Client: My target is an LpdD-like chaperone-like domain-containing protein from Brevibacillus. The site spans helices and neighbouring strands and loops.

Target sequence: MKKRPFNIEVRRQMMGDDIVYLIGGGVVHIGAVATAYWQDEQVKVELITLPGHKEDQLALECASLACEHQKCTVTAIVGIHIDQASKEEIMLAVKTAREAMHEELFGETK

Starting nanobody: QVQLQESGGGLVQAGGSLRLSCAASGSISNFPYMGWYRQAPGKQREFVAISVGRTTIYAGSVKGRFTISRDNAKNTVYLQMNSLEPEDTAVYYCNVVDRVDSYWGQGTQVTVSA

In silico complex, binder last:
């Protein structure tokens, strides 16, 4: 049974040959969206950031890594909100989400 | 653990250039994500440029002016900054991310005067 701090969860949804990742935690919402795609043998990213800078970093990480690795268009949607979170709780939530993201993209974390 | 050391910051006139370097104390060749972020006084930290595998990604405000690169043999990440503007004034941080942990340097100050 996988139980993560703040109920952090990563879900993968196919859209044809392309992928959408949903990364949520705490009070789930949409904080940032990143779409990565291949153009001219390079990954390009378009980012939409609502409140929360750390959600934009996770969206960038997920979309860019997955797009580079799987050679398809990837959208990552991130929404993690913890009421009255301390700096330490925010850092733990981000680390937890990154671990969960890597497990989904590449298999289990060592 | 990996330790990061930034260098190359300083004071420059608007329109000028600087090159930042970030040397890692251990191997980063297996790190899938490296980048530069910056934080101006009173603002939140923001992404500047990211290297993912063999590709690069830039914030809109620096596209065409900044170039990220890396040398895996030297365990070093670079940021070439051209056509600098006063709005680029910030502490610049190097960041590398493995599968679970994020590593940050201490930062290097870039100040662009009118």

Consultant: All structures and binding changes here are computed, and none is confirmed by measurement. Numbering is sequential along each chain, with no antibody scheme. Each mutant is built on the running best and compared with it.

Client: What does Tyr33→Lys + Thr55→Asn do to the binder?

Consultant: It is predicted to be severely damaging. In the starting binder, CDR1's Tyr33 rests against target Glu61, and CDR2's Thr55 against target Gln42 and Val43. The mutant cannot be placed reliably, so the cause is unclear.

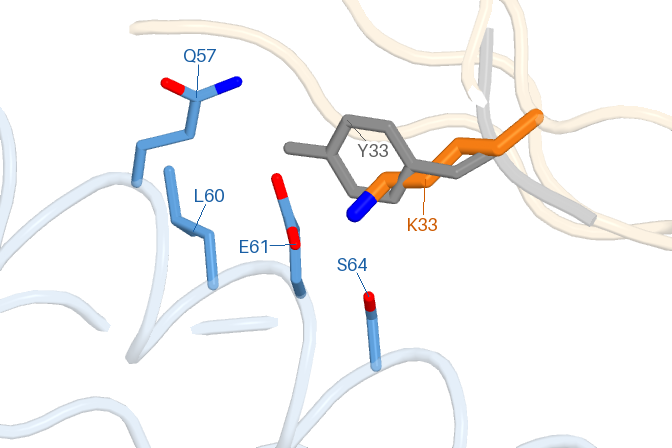
Tyr33→Lys laid onto the earlier pose (old side chain gray, new orange), with target Leu60 and Glu61 in blue. The close-ups each come from a single predicted structure, whose polar contacts are dashed; the text counts only contacts that most of the models share.

Client: And Thr55→Tyr + Asp98→Tyr?

Consultant: The prediction is again very damaging. CDR3's Asp98 only grazes target Arg98 and His102 beforehand, and no dependable pose shows where the new rings go.

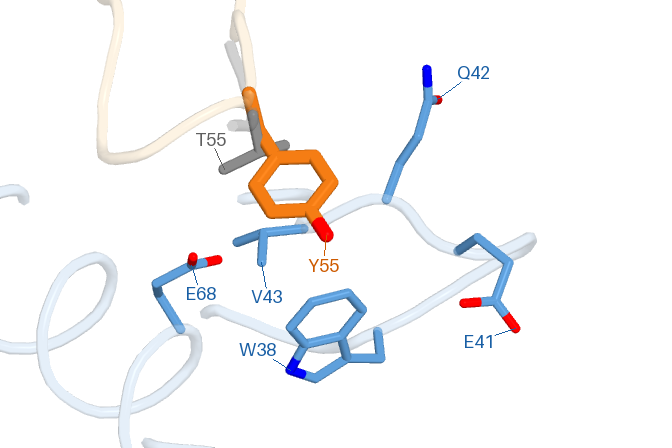
Thr55→Tyr with target Trp38, Val43 and Glu68.

Client: What about Tyr33→Ile?

Consultant: This is predicted to be advantageous and becomes the running best. Isoleucine keeps the contact with target Glu61 and adds Leu65, plausibly suiting that aliphatic surface. Elsewhere, binder Arg99 gains a backbone hydrogen bond to target His102.

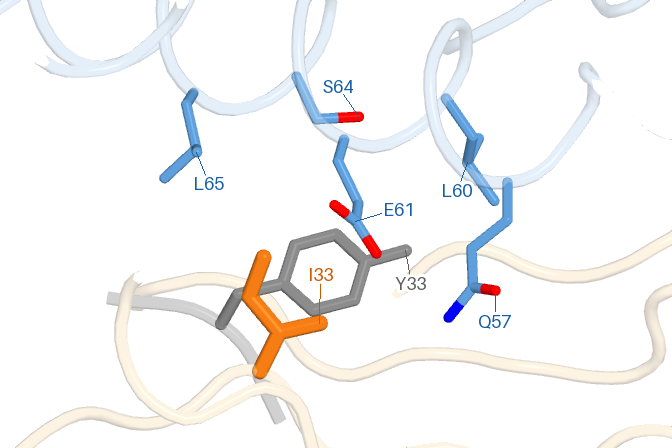
Tyr33→Ile with target Glu61 and Leu65.

Client: Val100→Ala + Ser102→Ala, in CDR3?

Consultant: The pair is predicted to be advantageous and is kept. Ala100 still touches target Arg98 and Glu99 but leaves Lys95, while position 102 stays marginal. Binder Arg99 loses its new bond, but framework Trp104 meets target Gln57. Smaller side chains may let the loop settle differently.

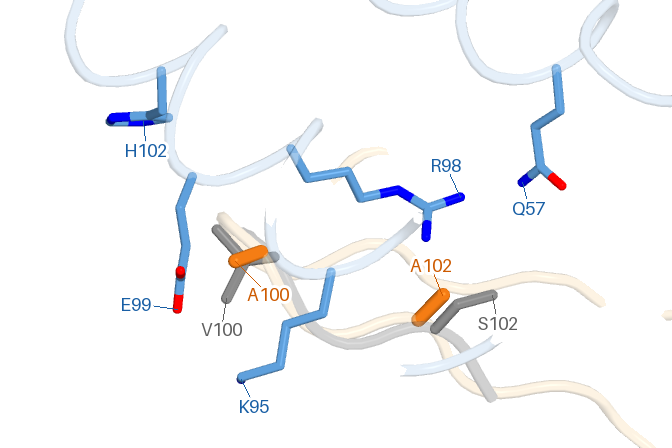
Val100→Ala + Ser102→Ala with target Lys95, Arg98 and Glu99.

Client: How does Met34→Val + Thr56→Leu + Asp98→Gly fare?

Consultant: Together they are predicted to be advantageous, and all carry forward. Position 34 in CDR1 has no stable target contact either way, and 56 in CDR2 still just brushes target Val43. Unlike the aspartate, Gly98 hydrogen-bonds through its backbone to target His102, and binder Arg99 now pairs backbones with target Glu99. Glycine's flexibility may permit this, though no swap is isolated.

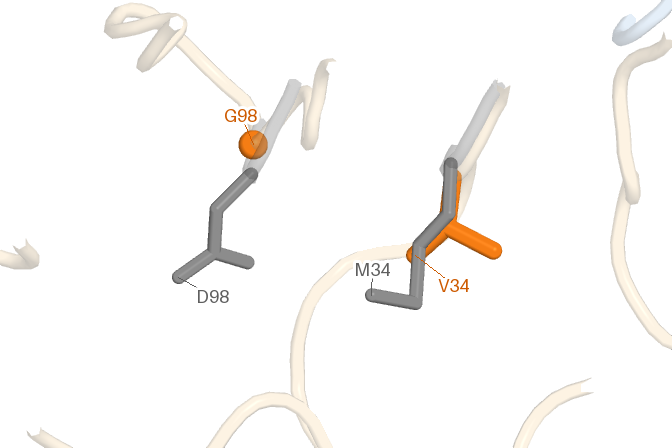
Asp98→Gly + Met34→Val, with no target residue near enough to draw.

Client: Ile33→Trp + Arg99→Gln?

Consultant: That is predicted to be strongly damaging. Trp33 adds target Leu60 to its contacts, but binder Val52 loses target Ser64 and Glu68, perhaps displaced by the bulky ring. Gln99 gives up the backbone bond to target Glu99 and the packing against His102 and Thr109.

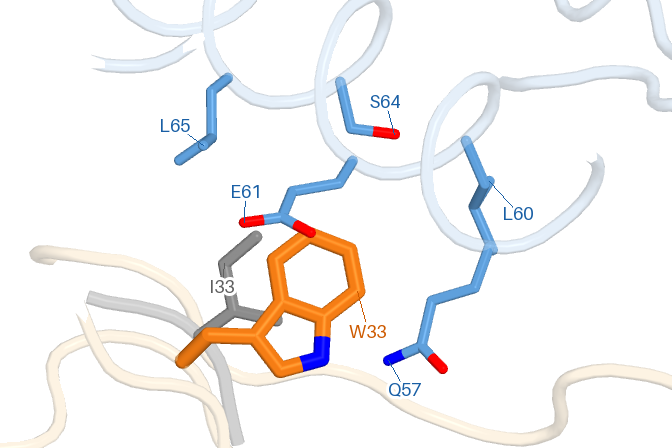
Ile33→Trp with target Leu60, Glu61 and Leu65.

Client: What about Gly98→Met alone?

Consultant: It is predicted to be highly damaging. The backbone bonds to target His102 and Glu99 disappear, binder Val97 leaves target Arg98, and methionine finds no lasting partner. This suggests the loop's shape depends on glycine.

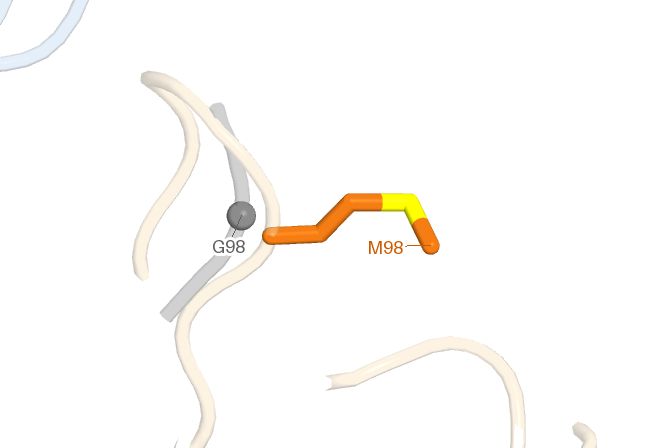
Gly98→Met, with no target residue near enough to draw.

Client: Leu56→Asn + Ala102→Pro?

Consultant: A severely damaging effect is predicted. Asn56 loses leucine's faint touch on target Val43. Pro102 sits more firmly against target Arg98 than alanine does, yet binder Arg99 loses its backbone bond to target Glu99. Proline's rigidity may distort CDR3.

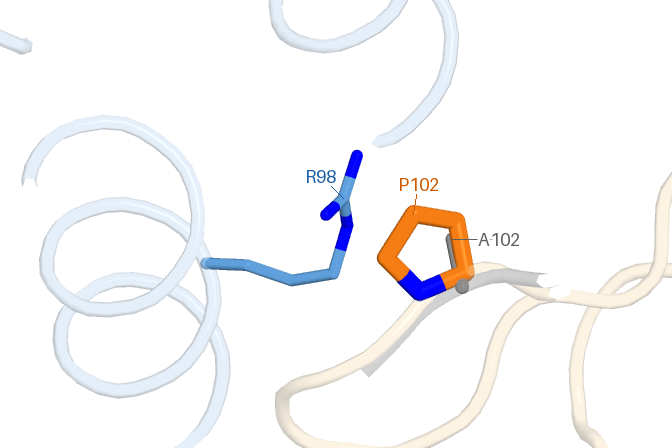
Ala102→Pro with target Arg98.

Client: And Arg54→Ile + Thr55→Tyr, in CDR2?

Consultant: This mutant is predicted to be very damaging. Ile54 drops arginine's slight contact with target Glu68, while Tyr55 keeps target Val43 and adds Trp38 and Glu68. These contacts do not explain the decline.

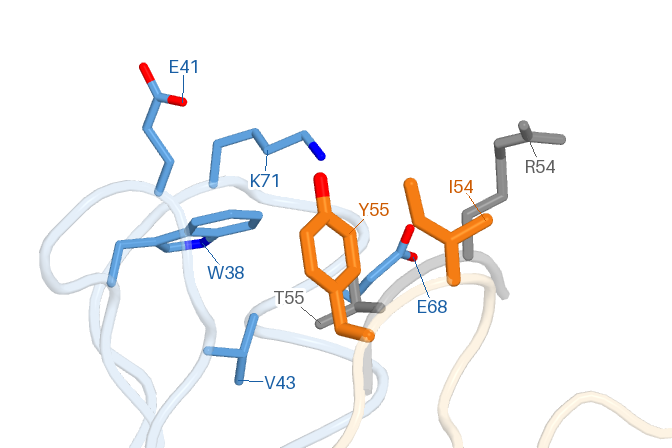
Arg54→Ile + Thr55→Tyr with target Trp38, Val43 and Glu68.

Client: Val97→Ile + Gly98→Met?

Consultant: The pair is predicted to be strongly damaging. Val97 normally lies against target Glu61 and Arg98, and Gly98 bonds to target His102, but the mutant has no trustworthy pose. Methionine is already harmful alone, so isoleucine's effect is unknown.

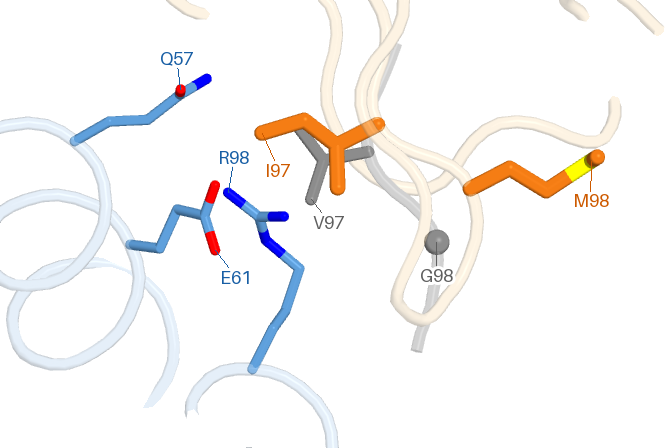
Val97→Ile + Gly98→Met with target Glu61 and Arg98.

Client: What does Ala100→Asp do?

Consultant: It is predicted to be highly damaging. Aspartate gains a salt bridge to target Lys95, but sits near the similarly negative Glu99 and loses alanine's backbone bond to target Arg98. Those costs probably outweigh the new attraction.

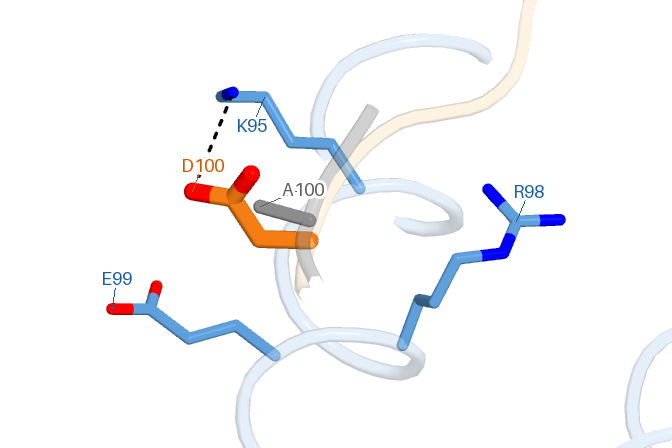
Ala100→Asp with target Lys95, Arg98 and Glu99.

Client: Arg99→Asn + Ala100→Gln + Ala102→Gln?

Consultant: The combination is predicted to be severely damaging. Binder Arg99 and Ala100 ordinarily make backbone bonds to target Glu99 and Arg98, with Ala102 at the fringe. The mutant's placement is too uncertain to assign blame.

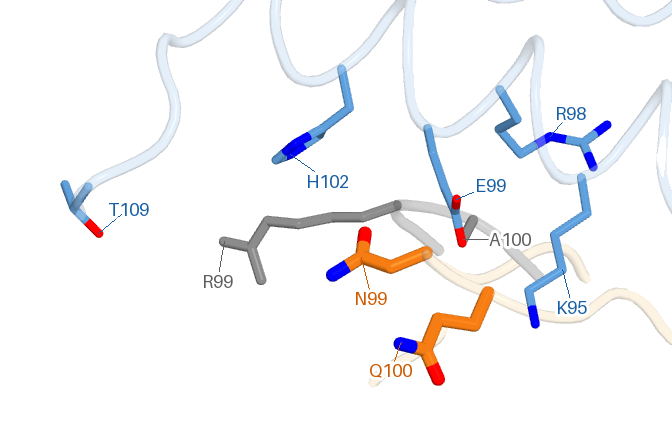
Arg99→Asn + Ala100→Gln with target Arg98, Glu99 and His102.

Client: How about Asn30→Ser + Thr55→Ser?

Consultant: This is predicted to be advantageous, and both swaps join the running best. Position 30 in CDR1 has no persistent contact before or after. Ser55 keeps threonine's packing against target Val43 and adds hydrogen bonds to that residue's backbone and to Glu68. Losing a methyl may help the hydroxyl orient, though Ser30 could contribute. Binder Arg54 and Gln44 also gain hydrogen bonds, to target Glu68 and Gly52 respectively.

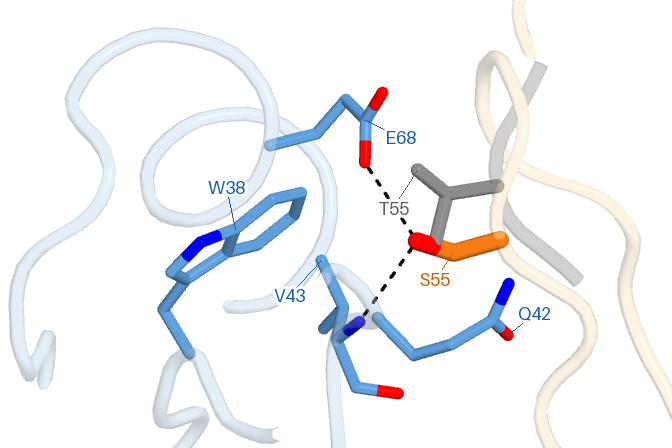
Thr55→Ser with target Val43 and Glu68.

Client: Asn95→Asp, in CDR3?

Consultant: It is predicted to be damaging. The hydrogen bond to target Gln57 survives, but the new negative charge lies near target Glu61, making repulsion the likely cause.

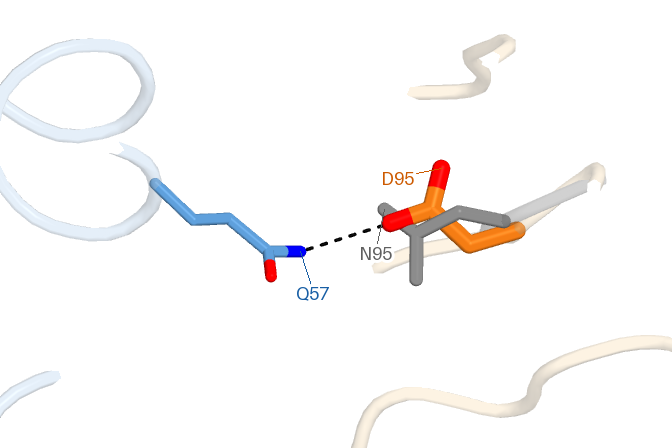
Asn95→Asp with target Gln57.

Client: And Pro32→Tyr + Ile33→Gln, in CDR1?

Consultant: A damaging effect is predicted. Tyr32 leans on target Leu65, which proline only skims, but Gln33 nearly loses target Glu61, and binder Val52 leaves Leu65. A polar side chain may replace isoleucine's packing poorly.

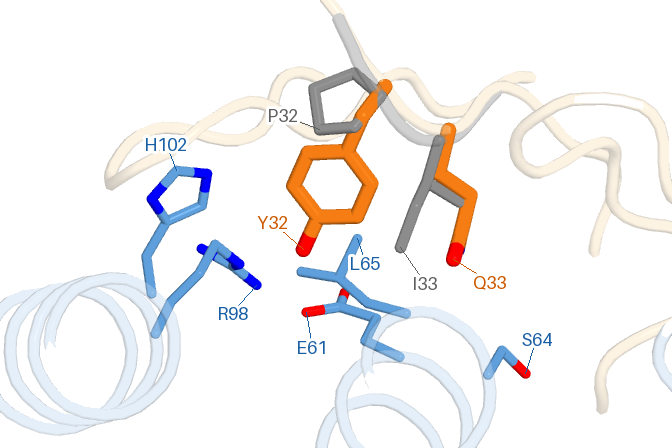
Pro32→Tyr + Ile33→Gln with target Glu61 and Leu65.

Client: Pro32→His + Arg99→Gln?

Consultant: This is predicted to be tolerated, with essentially no change, so the running best stays. His32 turns glancing contacts with target Leu65 and His102 into packing. Gln99 retains target His102 but loses the backbone bond to Glu99. Gain and loss may cancel, and the result hints that tryptophan is the larger problem in Ile33→Trp + Arg99→Gln.

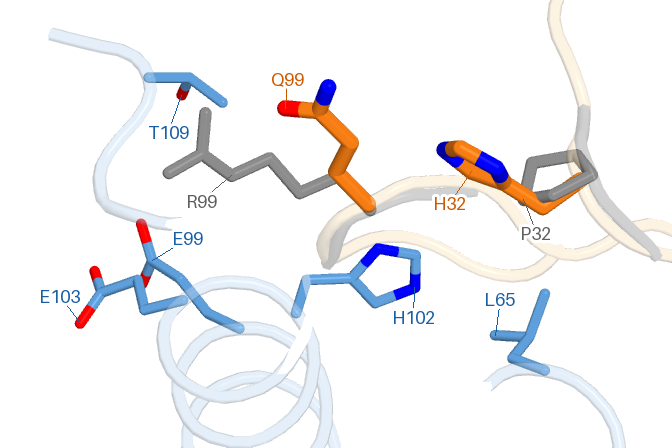
Pro32→His + Arg99→Gln with target Leu65, Glu99 and His102.

Client: What about Arg54→Lys + Ser55→Gly?

Consultant: Together they are predicted to be damaging. Lys54 keeps the backbone bond to target Glu68 but not the one to Gln42. Gly55 loses serine's bonds to target Val43 and Glu68, and binder Gln44 loses its bonds to target Gly52 and His53. The missing hydroxyl is a plausible cause.

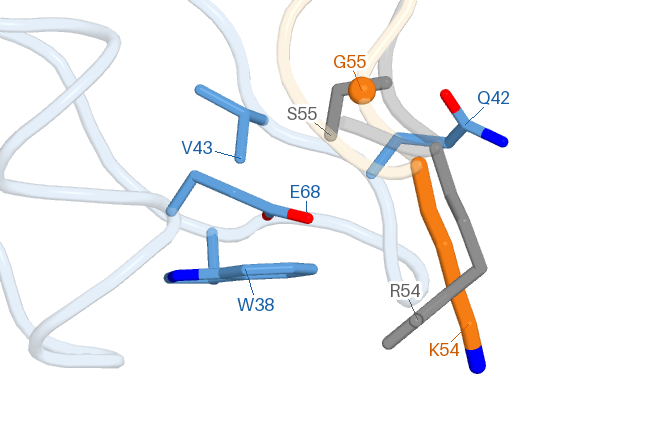
Arg54→Lys + Ser55→Gly with target Gln42, Val43 and Glu68.

Client: Which design is best overall?

Consultant: It carries Asn30→Ser + Tyr33→Ile + Met34→Val + Thr55→Ser + Thr56→Leu + Asp98→Gly + Val100→Ala + Ser102→Ala. It is predicted to bind far better than the start, with a confidently modelled interface.

Its sequence: QVQLQESGGGLVQAGGSLRLSCAASGSISSFPIVGWYRQAPGKQREFVAISVGRSLIYAGSVKGRFTISRDNAKNTVYLQMNSLEPEDTAVYYCNVVGRADAYWGQGTQVTVSA

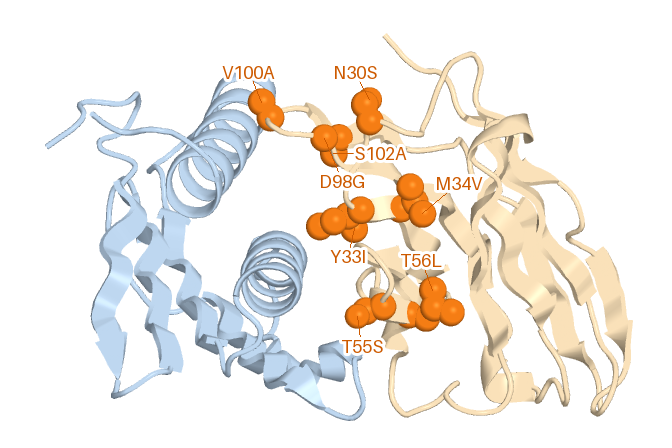
The final complex, target pale blue and binder pale orange, with changed side chains as orange spheres.

Client: So what does this target want from a binder?

Consultant: The predictions favor moderately sized aliphatic residues against the target helix running through Leu60, Glu61 and Leu65: binder Ile33, alongside the unchanged Ile50, Val52 and Val97. Framework aromatics Tyr37, Phe47 and Trp104 extend that packing. At binder position 55, they favor a small hydroxyl linking target Val43 and Glu68.

In CDR3, they favor glycine at 98 and alanine at 100, apparently supporting backbone bonds to target Arg98 and Glu99. Binder Arg99 covers target His102, neutral Asn95 bonds to target Gln57, and Asp101 pairs with target Lys95.

They disfavor negative charge at binder positions 95 and 100 and methionine at 98. Less certainly, because these swaps come in pairs, they also disfavor very bulky or polar residues at 33, tyrosine at 55 and proline at 102. Extra side-chain contact seldom appears to repay a lost backbone hydrogen bond.